Substitutions in an antibody Fv against a Vibrionaceae DUF7683 protein

The surface that this antibody Fv covered on its target, a DUF7683 domain-containing protein from Vibrionaceae, spanned strands, a helical stretch and a glycine-rich loop, with acidic side chains lying among exposed phenylalanines. Every structure and outcome described here was computed, and none was measured.

Target sequence: MKVVVEAFDKESELLVFEIEIEKLHLDKIKQIAGLTEDDMNFLLSGAGGFDLSADQVKEIEMATSKAIYRLDCDFQLGTGA

Starting Fv: VH: QVQLQESGPGLVKPSETLSLTCTVSGFSVSGRNLHWVRQAPGKGLEWLGVITKHGDAYYNTPFTSRLTISVDTSKNQFSLKLSSVTAADTAVYYCARGHMSALNHWGQGTLVTVSS VL: EIVLTQSPDFQSVTPKEKVTITCRASQSIKKNLHWYQQKPDQSPKLLIKHTSELMSGIPSRFSGSGSGTDFTLTINSLEAEDAATYYCQQFRRVNFTFGQGTKLEIK

The two are predicted to dock like this:
Amino acid sequence: MKVVVEAFDKESELLVFEIEIEKLHLDKIKQIAGLTEDDMNFLLSGAGGFDLSADQVKEIEMATSKAIYRLDCDFQLGTGA
Amino acid sequence: QVQLQESGPGLVKPSETLSLTCTVSGFSVSGRNLHWVRQAPGKGLEWLGVITKHGDAYYNTPFTSRLTISVDTSKNQFSLKLSSVTAADTAVYYCARGHMSALNHWGQGTLVTVSS
Amino acid sequence: EIVLTQSPDFQSVTPKEKVTITCRASQSIKKNLHWYQQKPDQSPKLLIKHTSELMSGIPSRFSGSGSGTDFTLTINSLEAEDAATYYCQQFRRVNFTFGQGTKLEIK
Repeated sequence: MKVVVEAFDKESELLVFEIEIEKLHLDKIKQIAGLTEDDMNFLLSGAGGFDLSADQVKEIEMATSKAIYRLDCDFQLGTGA
Repeated sequence: QVQLQESGPGLVKPSETLSLTCTVSGFSVSGRNLHWVRQAPGKGLEWLGVITKHGDAYYNTPFTSRLTISVDTSKNQFSLKLSSVTAADTAVYYCARGHMSALNHWGQGTLVTVSS
Repeated sequence: EIVLTQSPDFQSVTPKEKVTITCRASQSIKKNLHWYQQKPDQSPKLLIKHTSELMSGIPSRFSGSGSGTDFTLTINSLEAEDAATYYCQQFRRVNFTFGQGTKLEIK
């Protein structure tokens, strides 16, 4: 199970892309998203995710050196297969 | 335009199964978080459960043994079954589409009465 | 389970007054709270997401604030059409829960 940033189009509300968060970045992502150990366990269970603000997404971009943020999307930290 | 509409019997006998269908238009049920919420007469909102964009269902704890939420993509519908009903299950039942954590599109609601 | 307790349960209000509704969580939910408006005989409508983000088409007289366990919905100059029941909803964890509701009526 992998941790992803899910991008949803604001108008259609459909998932348009995902960005995998590599294991080496997980501690920083936990800090950026403000997650406790309990929150991380919930995330990794696959039962749900955590909505991200635009600022949190931009911090994740900086931490991972990946292009993620788009003005026309809403973002969630989630899991994938 | 996004629309959701609940349908099913308005009267169900105690101990039987309450069965509702949500028919949607303006979008596909595929890839969506689809919820059921109910409201007993004169009472507040109670979240029942969700079938997620990945096809996994999660139910509010008191309903885990009695509740099934499913999706039928070929009919563009999703459904609720609640077994072993009592008078306490009398409520207006709403279907809703979620965007991430928010319930931003709701059906009109349908009253289901559990009575002998 | 995260319990949300709203205050007051009911308030009779005069147009143009400032109205404040509170929602208190039994444990921290940070900013993971939505507000819904339900007018009589209607379905709920999402009003504010993530504590303070007004949905498109919602009048600017509505605002939301808070963090942790204490949250507030404010209507700065009440209008007659704002007579409704208001619900907070937490989304920190599955088993999403709603507050018991706050009913506003016009005097």

Binder residues are marked VH or VL and numbered sequentially along each chain, not by an antibody scheme. Each mutant was made from the running best, initially the starting Fv, and compared with it.

The first mutant combined VH p.His105Asn/VL p.Val94Leu. The histidine had grazed target Glu13, and the valine had rested on target Phe42. Predicted affinity fell sharply. VH Asn105 made no lasting contact, while VL Leu94 reached target Phe42 and Ala47. The Fv shifted, and VH Arg32 lost its hold on target Ser12 and Leu14. That rearrangement may have been costly, but neither substitution could be blamed separately.

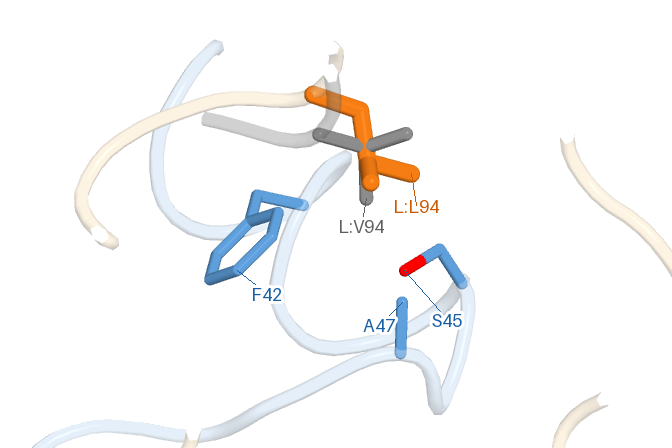
VL p.Val94Leu near target Phe42, Ser45 and Ala47, with the old side chain in gray laid onto the new pose, the new one in orange and target residues in blue. The close-ups each come from a single predicted structure, whose polar contacts are dashed; the text counts only contacts that most of the models share.

VH p.His99Asn replaced a ring that lay against target Phe8 and Glu13 and hydrogen-bonded to Asp74. The mutant came out far behind in the prediction and could not be placed reliably on the target. Asparagine can form hydrogen bonds, so the missing ring surface was a plausible cause.

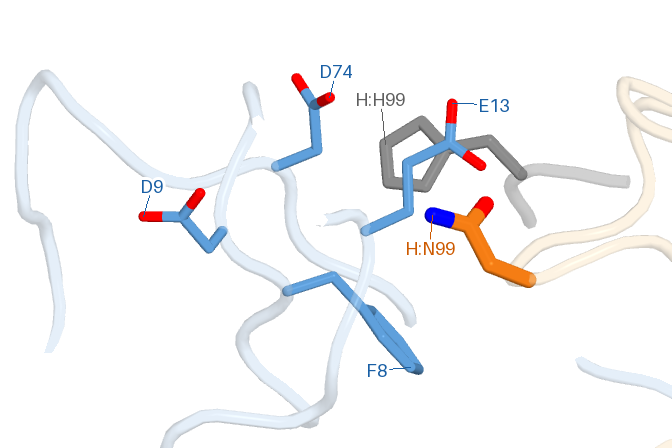
VH p.His99Asn with target Phe8, Asp9, Glu13 and Asp74.

VH p.Asn104Gln lengthened an amide side chain that hydrogen-bonded to target Glu13. Predicted affinity decreased. Glutamine kept the bond, and VH His105 also bonded to that glutamate, so the contacts did not explain the loss.

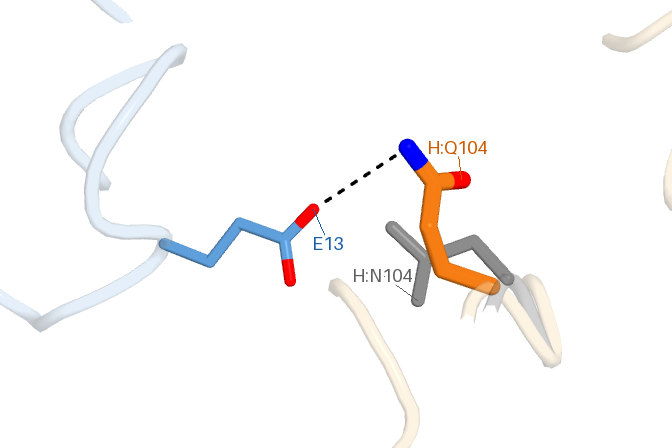
VH p.Asn104Gln beside target Glu13.

VH p.Arg32Lys exchanged one positive side chain for another. The arginine had bonded to the backbone of target Ser12 and leaned on Leu14. The modelled interface deteriorated badly, leaving no dependable binding geometry. Charge alone seemed insufficient, perhaps because lysine lacks the broad, flat end of arginine.

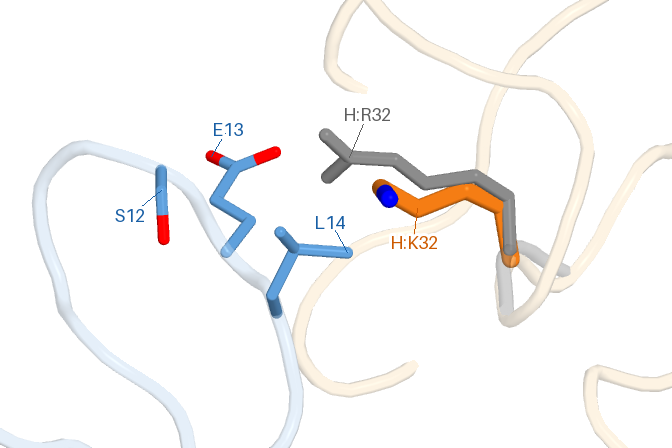
VH p.Arg32Lys laid onto the earlier pose, with target Ser12, Glu13 and Leu14.

VH p.His99Asn/p.Met100Val paired the earlier histidine replacement with a shorter neighbor. The methionine had nestled among target Phe8, Asp51, Asp74, Phe75 and Gln76. The pair was computed to be strongly unfavorable, and its placement was uncertain. Since VH p.His99Asn had done similar damage alone, the effect of valine remained unknown.

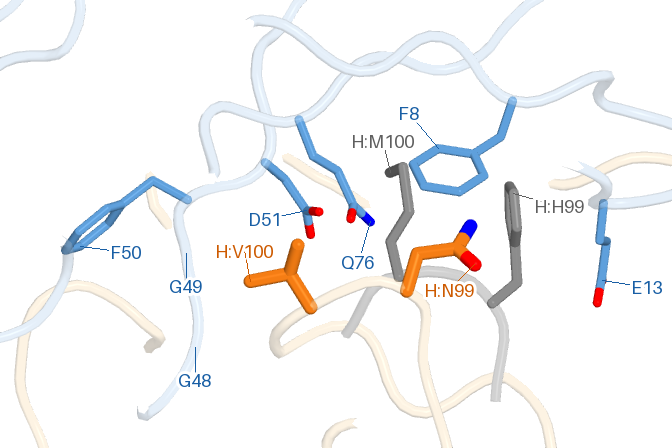
VH p.His99Asn/p.Met100Val with target residues including Phe8, Glu13, Asp51 and Gln76.

VH p.Asn104Arg put a positive charge where asparagine had bonded to target Glu13. Predicted affinity fell steeply. No trustworthy pose emerged, but arginine may have been too long for the site despite its complementary charge.

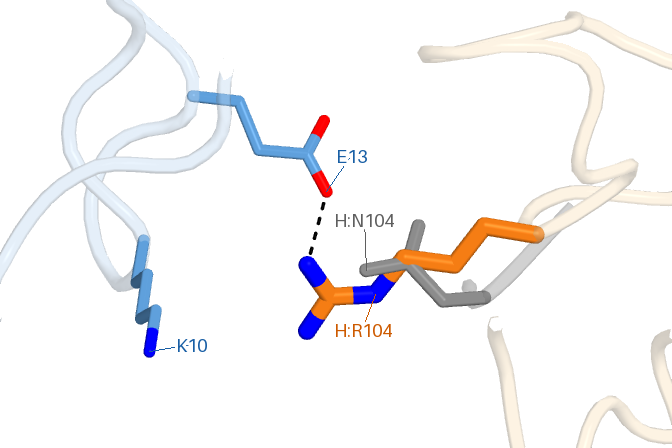
VH p.Asn104Arg near target Lys10 and Glu13.

VL p.Arg92Tyr altered a CDR-L3 residue that formed a salt bridge with target Asp39 and lay against Phe50. Predicted affinity rose, and this mutant became the running best. Tyrosine hydrogen-bonded to target Asp39 and pressed against both that residue and Phe50, although VH Met100 lost contact with target Gln76. A ring tipped with a hydroxyl probably suited a patch that was both aromatic and acidic.

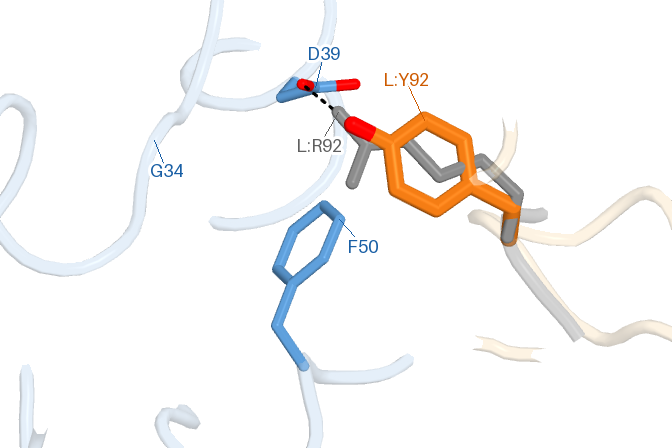
VL p.Arg92Tyr with target Gly34, Asp39 and Phe50.

In VH p.Arg32Phe/VL p.Phe91Tyr, the arginine had contacted target Ser12 and Leu14, while VL Phe91 had no stable partner in the running best. The modelled interface improved, and both substitutions were carried forward. VH Phe32 lay against target Glu13 and Leu14, and VL Tyr91 brushed target Gly49. Elsewhere, VH Arg97 bonded to the backbone of target Ser12, and VL Glu53 formed a salt bridge with target Lys10. Flat packing at VH position 32 may have helped, though the credit belonged to the pair.

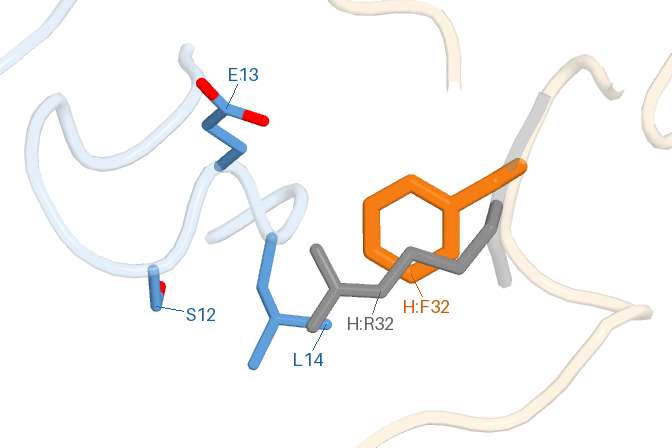
VH p.Arg32Phe with target Ser12, Glu13 and Leu14.

VL p.Arg93Thr shortened a side chain that stretched along target Asp38 and Phe42 and formed a salt bridge with Asp39. Predicted affinity decreased greatly, and the complex could not be modelled with confidence. Threonine presumably lacked both the reach and the charge to engage this acidic helix.

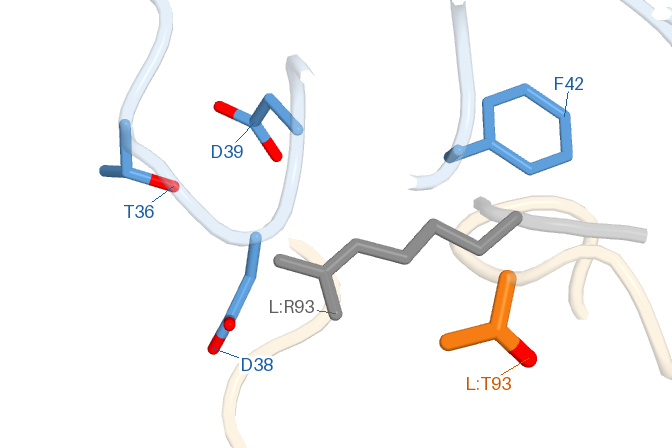
VL p.Arg93Thr near target Thr36, Asp38, Asp39 and Phe42.

VL p.Arg93Asn offered the same helical residues an amide in place of arginine. This mutant came out behind in the prediction. Asparagine retained contact with target Phe42 but not with the aspartates, again suggesting that a long, positive side chain mattered.

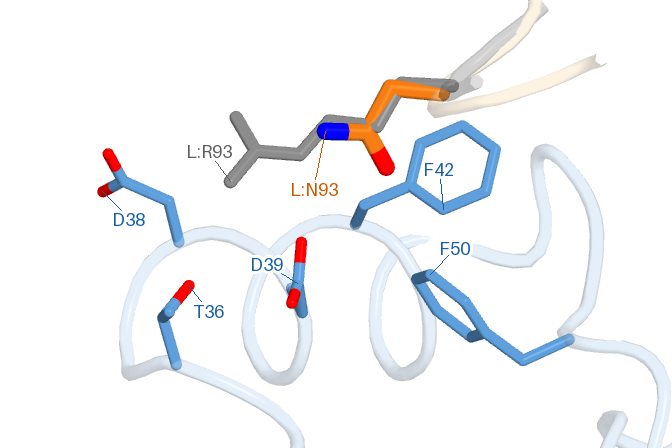
VL p.Arg93Asn with target residues including Asp38, Asp39 and Phe42.

VH p.His99Tyr/VL p.Arg93Thr enlarged the ring beside target Phe8, Glu13 and Asp74 and removed the arginine paired with target Asp39. The modelled interface deteriorated severely. Tyrosine preserved the histidine's contacts, whereas threonine touched only target Phe42. The Fv moved, and VH Met100 and Ser101 lost contacts with target Asp51. The threonine had been very unfavorable alone, so the tyrosine could not be judged.

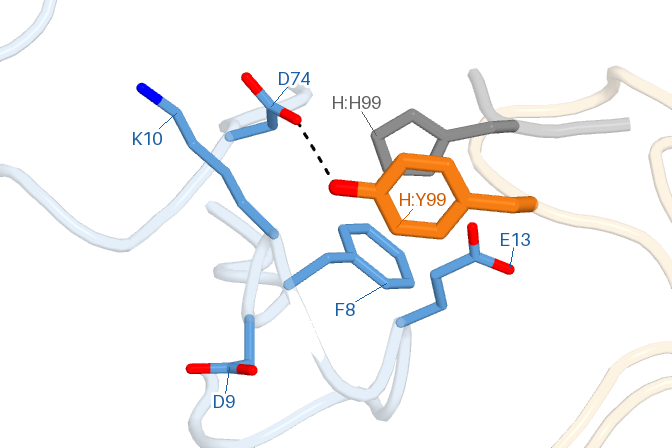
VH p.His99Tyr with target residues including Phe8, Glu13 and Asp74.

VH p.Asn104Asp swapped the amide that touched and bonded to target Glu13 for an acid of similar size. The change was computed to be highly unfavorable. Negative charges now sat close together, the pose changed, and VH Phe32 came away from target Glu13 and Leu14. Repulsion was the likely cause. Together with the glutamine and arginine results, this pointed to a preference for a short, neutral hydrogen-bond donor.

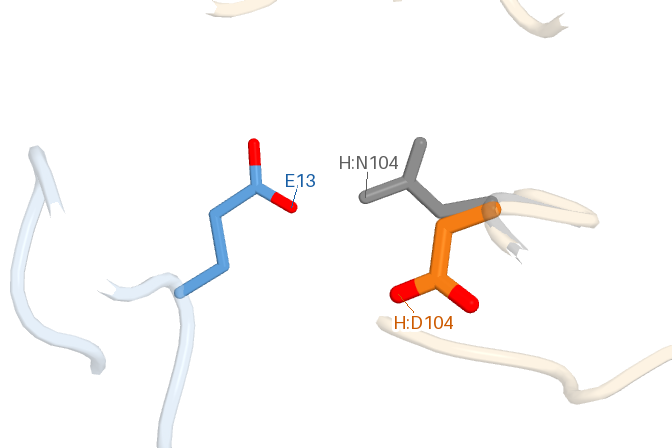
VH p.Asn104Asp beside target Glu13, with the old binder laid onto the new pose.

VH p.Lys53Ser removed a CDR-H2 salt bridge to target Glu6. Predicted affinity was essentially unchanged, and the running best kept its lysine. Serine found no regular partner, which suggested that the bridge contributed little, as often happens when water competes for charged groups.

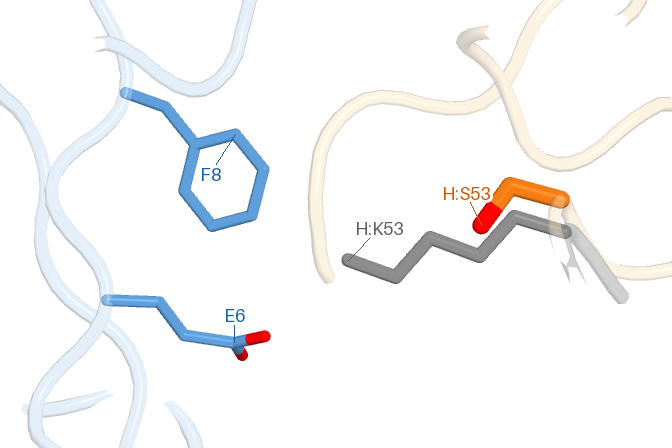
VH p.Lys53Ser near target Glu6 and Phe8.

VH p.Tyr58Lys/p.His105Asp introduced charges where tyrosine had rested on target Ala47 and histidine had skimmed Glu13. Predicted affinity fell a long way, with no reliable pose to inspect. Lost packing or repulsion from the glutamate could have been responsible, but the two were not separated.

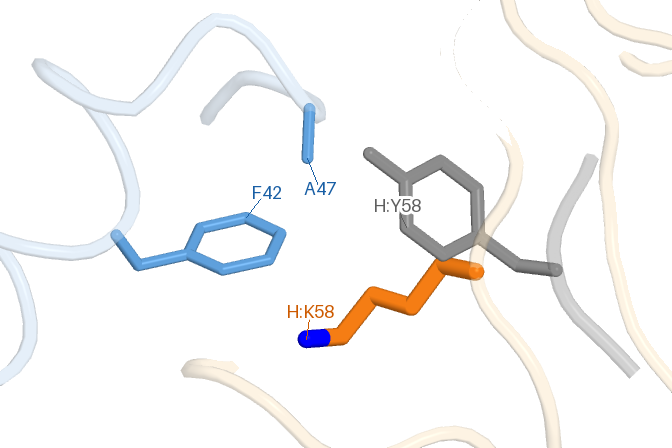
VH p.Tyr58Lys near target Phe42 and Ala47.

VL p.Tyr92Arg restored the original residue where tyrosine had engaged target Asp39 and Phe50. The reversion came out far behind in the prediction. Arginine recovered its salt bridge, touched target Phe50 and bonded to the backbone of Gly34, but VH Arg97, His99 and Ser101 all lost hydrogen bonds. A good local fit had apparently come at the expense of CDR-H3.

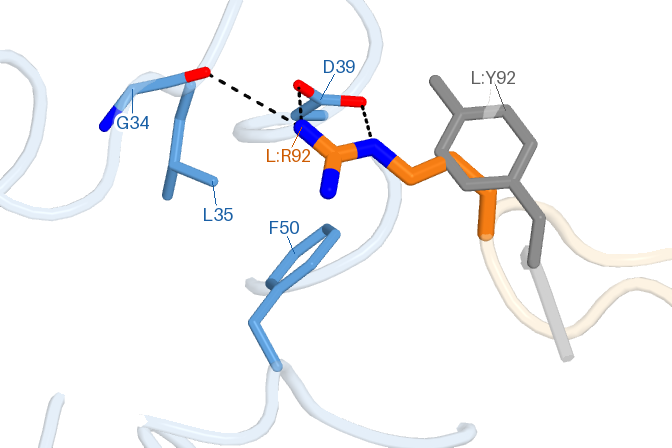
VL p.Tyr92Arg with target Gly34, Leu35, Asp39 and Phe50.

VH p.Gly98Leu added a side chain at a CDR-H3 position that had made no persistent target contact. Predicted affinity increased, and leucine joined the running best. It only grazed target Ala47 and Gly48, but the Fv settled differently. VH Asn33 now bonded to the backbone of target Gly46 and Ala47, and VH Thr52 met target Gly46. Some contacts disappeared, including the bond from VH His99 to target Asp74. The benefit was probably indirect, through a closer fit to the glycine-rich loop.

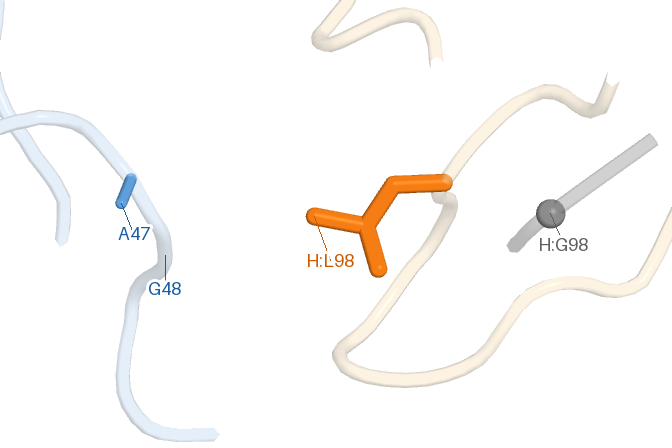
VH p.Gly98Leu beside target Ala47 and Gly48.

VH p.Leu98Val shortened the side chain that had just reached target Ala47 and Gly48. The modelled interface deteriorated sharply. Valine made no sustained contact, and VH Asn33 and Thr52 lost their hold on the loop. Shorter and branched nearer the backbone, valine seemed unable to support the arrangement that leucine allowed.

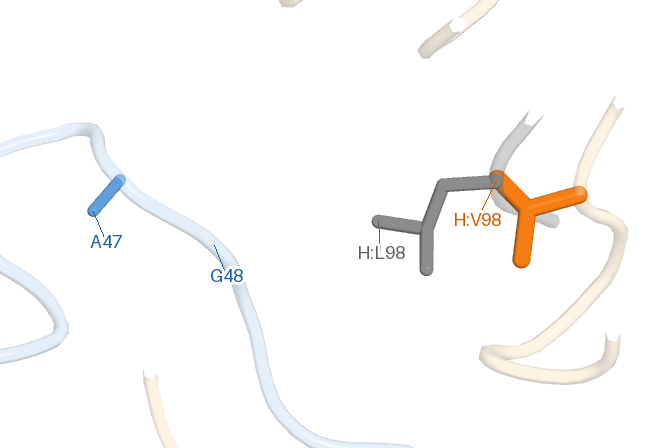
VH p.Leu98Val beside target Ala47 and Gly48.

VH p.Asn33Asp/VL p.Lys49Glu replaced the asparagine bonded to target Gly46 and Ala47, along with a framework lysine paired with target Asp51. The combination was computed to be very unfavorable. Neither acid held on to the target, and the Fv shifted. Aspartate's charged side chain cannot donate hydrogen bonds, and glutamate would repel target Asp51, so either could have contributed.

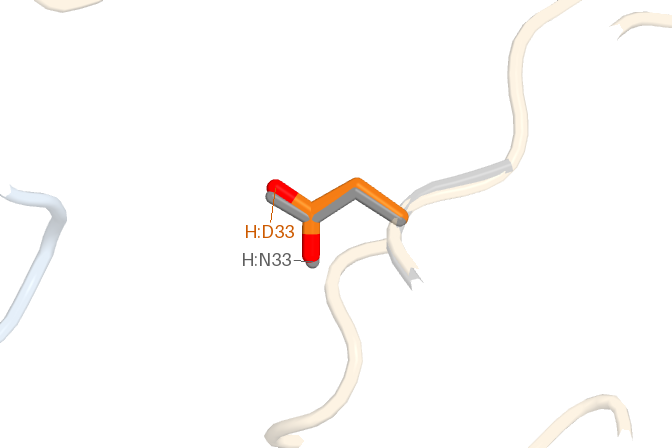
VH p.Asn33Asp, with the old binder laid onto the new pose.

The best design overall carried VH p.Arg32Phe/p.Gly98Leu and VL p.Phe91Tyr/p.Arg92Tyr. It came out far ahead of the starting Fv in the prediction, with a confidently modelled interface.

Final Fv: VH: QVQLQESGPGLVKPSETLSLTCTVSGFSVSGFNLHWVRQAPGKGLEWLGVITKHGDAYYNTPFTSRLTISVDTSKNQFSLKLSSVTAADTAVYYCARLHMSALNHWGQGTLVTVSS VL: EIVLTQSPDFQSVTPKEKVTITCRASQSIKKNLHWYQQKPDQSPKLLIKHTSELMSGIPSRFSGSGSGTDFTLTINSLEAEDAATYYCQQYYRVNFTFGQGTKLEIK

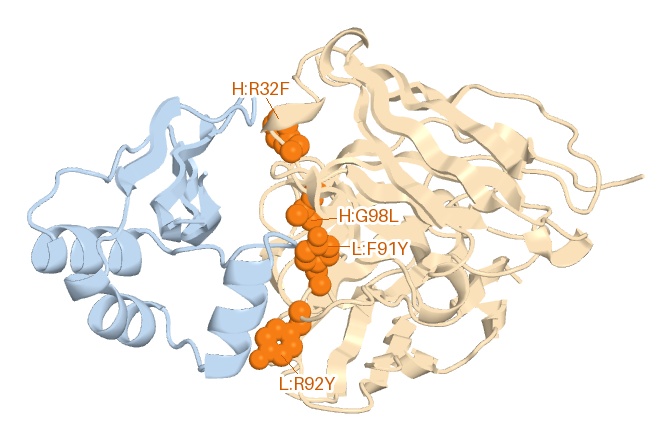
The whole final complex, with the target in pale blue, the binder in pale orange and side chains that differ from the start as orange spheres.

The predictions favored a binder centered on CDR-H3, with the ring of VH His99 against target Phe8 and Glu13, and a short, neutral amide at VH 104 bonded to that glutamate. VH Met100 lay across the target's strands, while VH Ser101 and VL Lys49 and His50 engaged target Asp51, although none of these was changed alone. Leucine at VH 98 was preferred to glycine or valine, apparently because it helped VH Asn33 bond to the glycine-rich loop. At the target's acidic helix, the favored pairing was tyrosine at VL 92 with a long, positive arginine at VL 93. Phenylalanine at VH 32 and tyrosine at VL 91 were favored together, whereas lysine at VH 53 appeared dispensable when tested.

The predictions argued against shortening VL Arg93 or VH Leu98, removing the ring at VH 99, lengthening or charging VH Asn104, and placing acids near the target's carboxylates. Positive charge was no general remedy on this acidic surface, since lysine at VH 32 and arginine at VH 104 or VL 92 all lowered predicted affinity.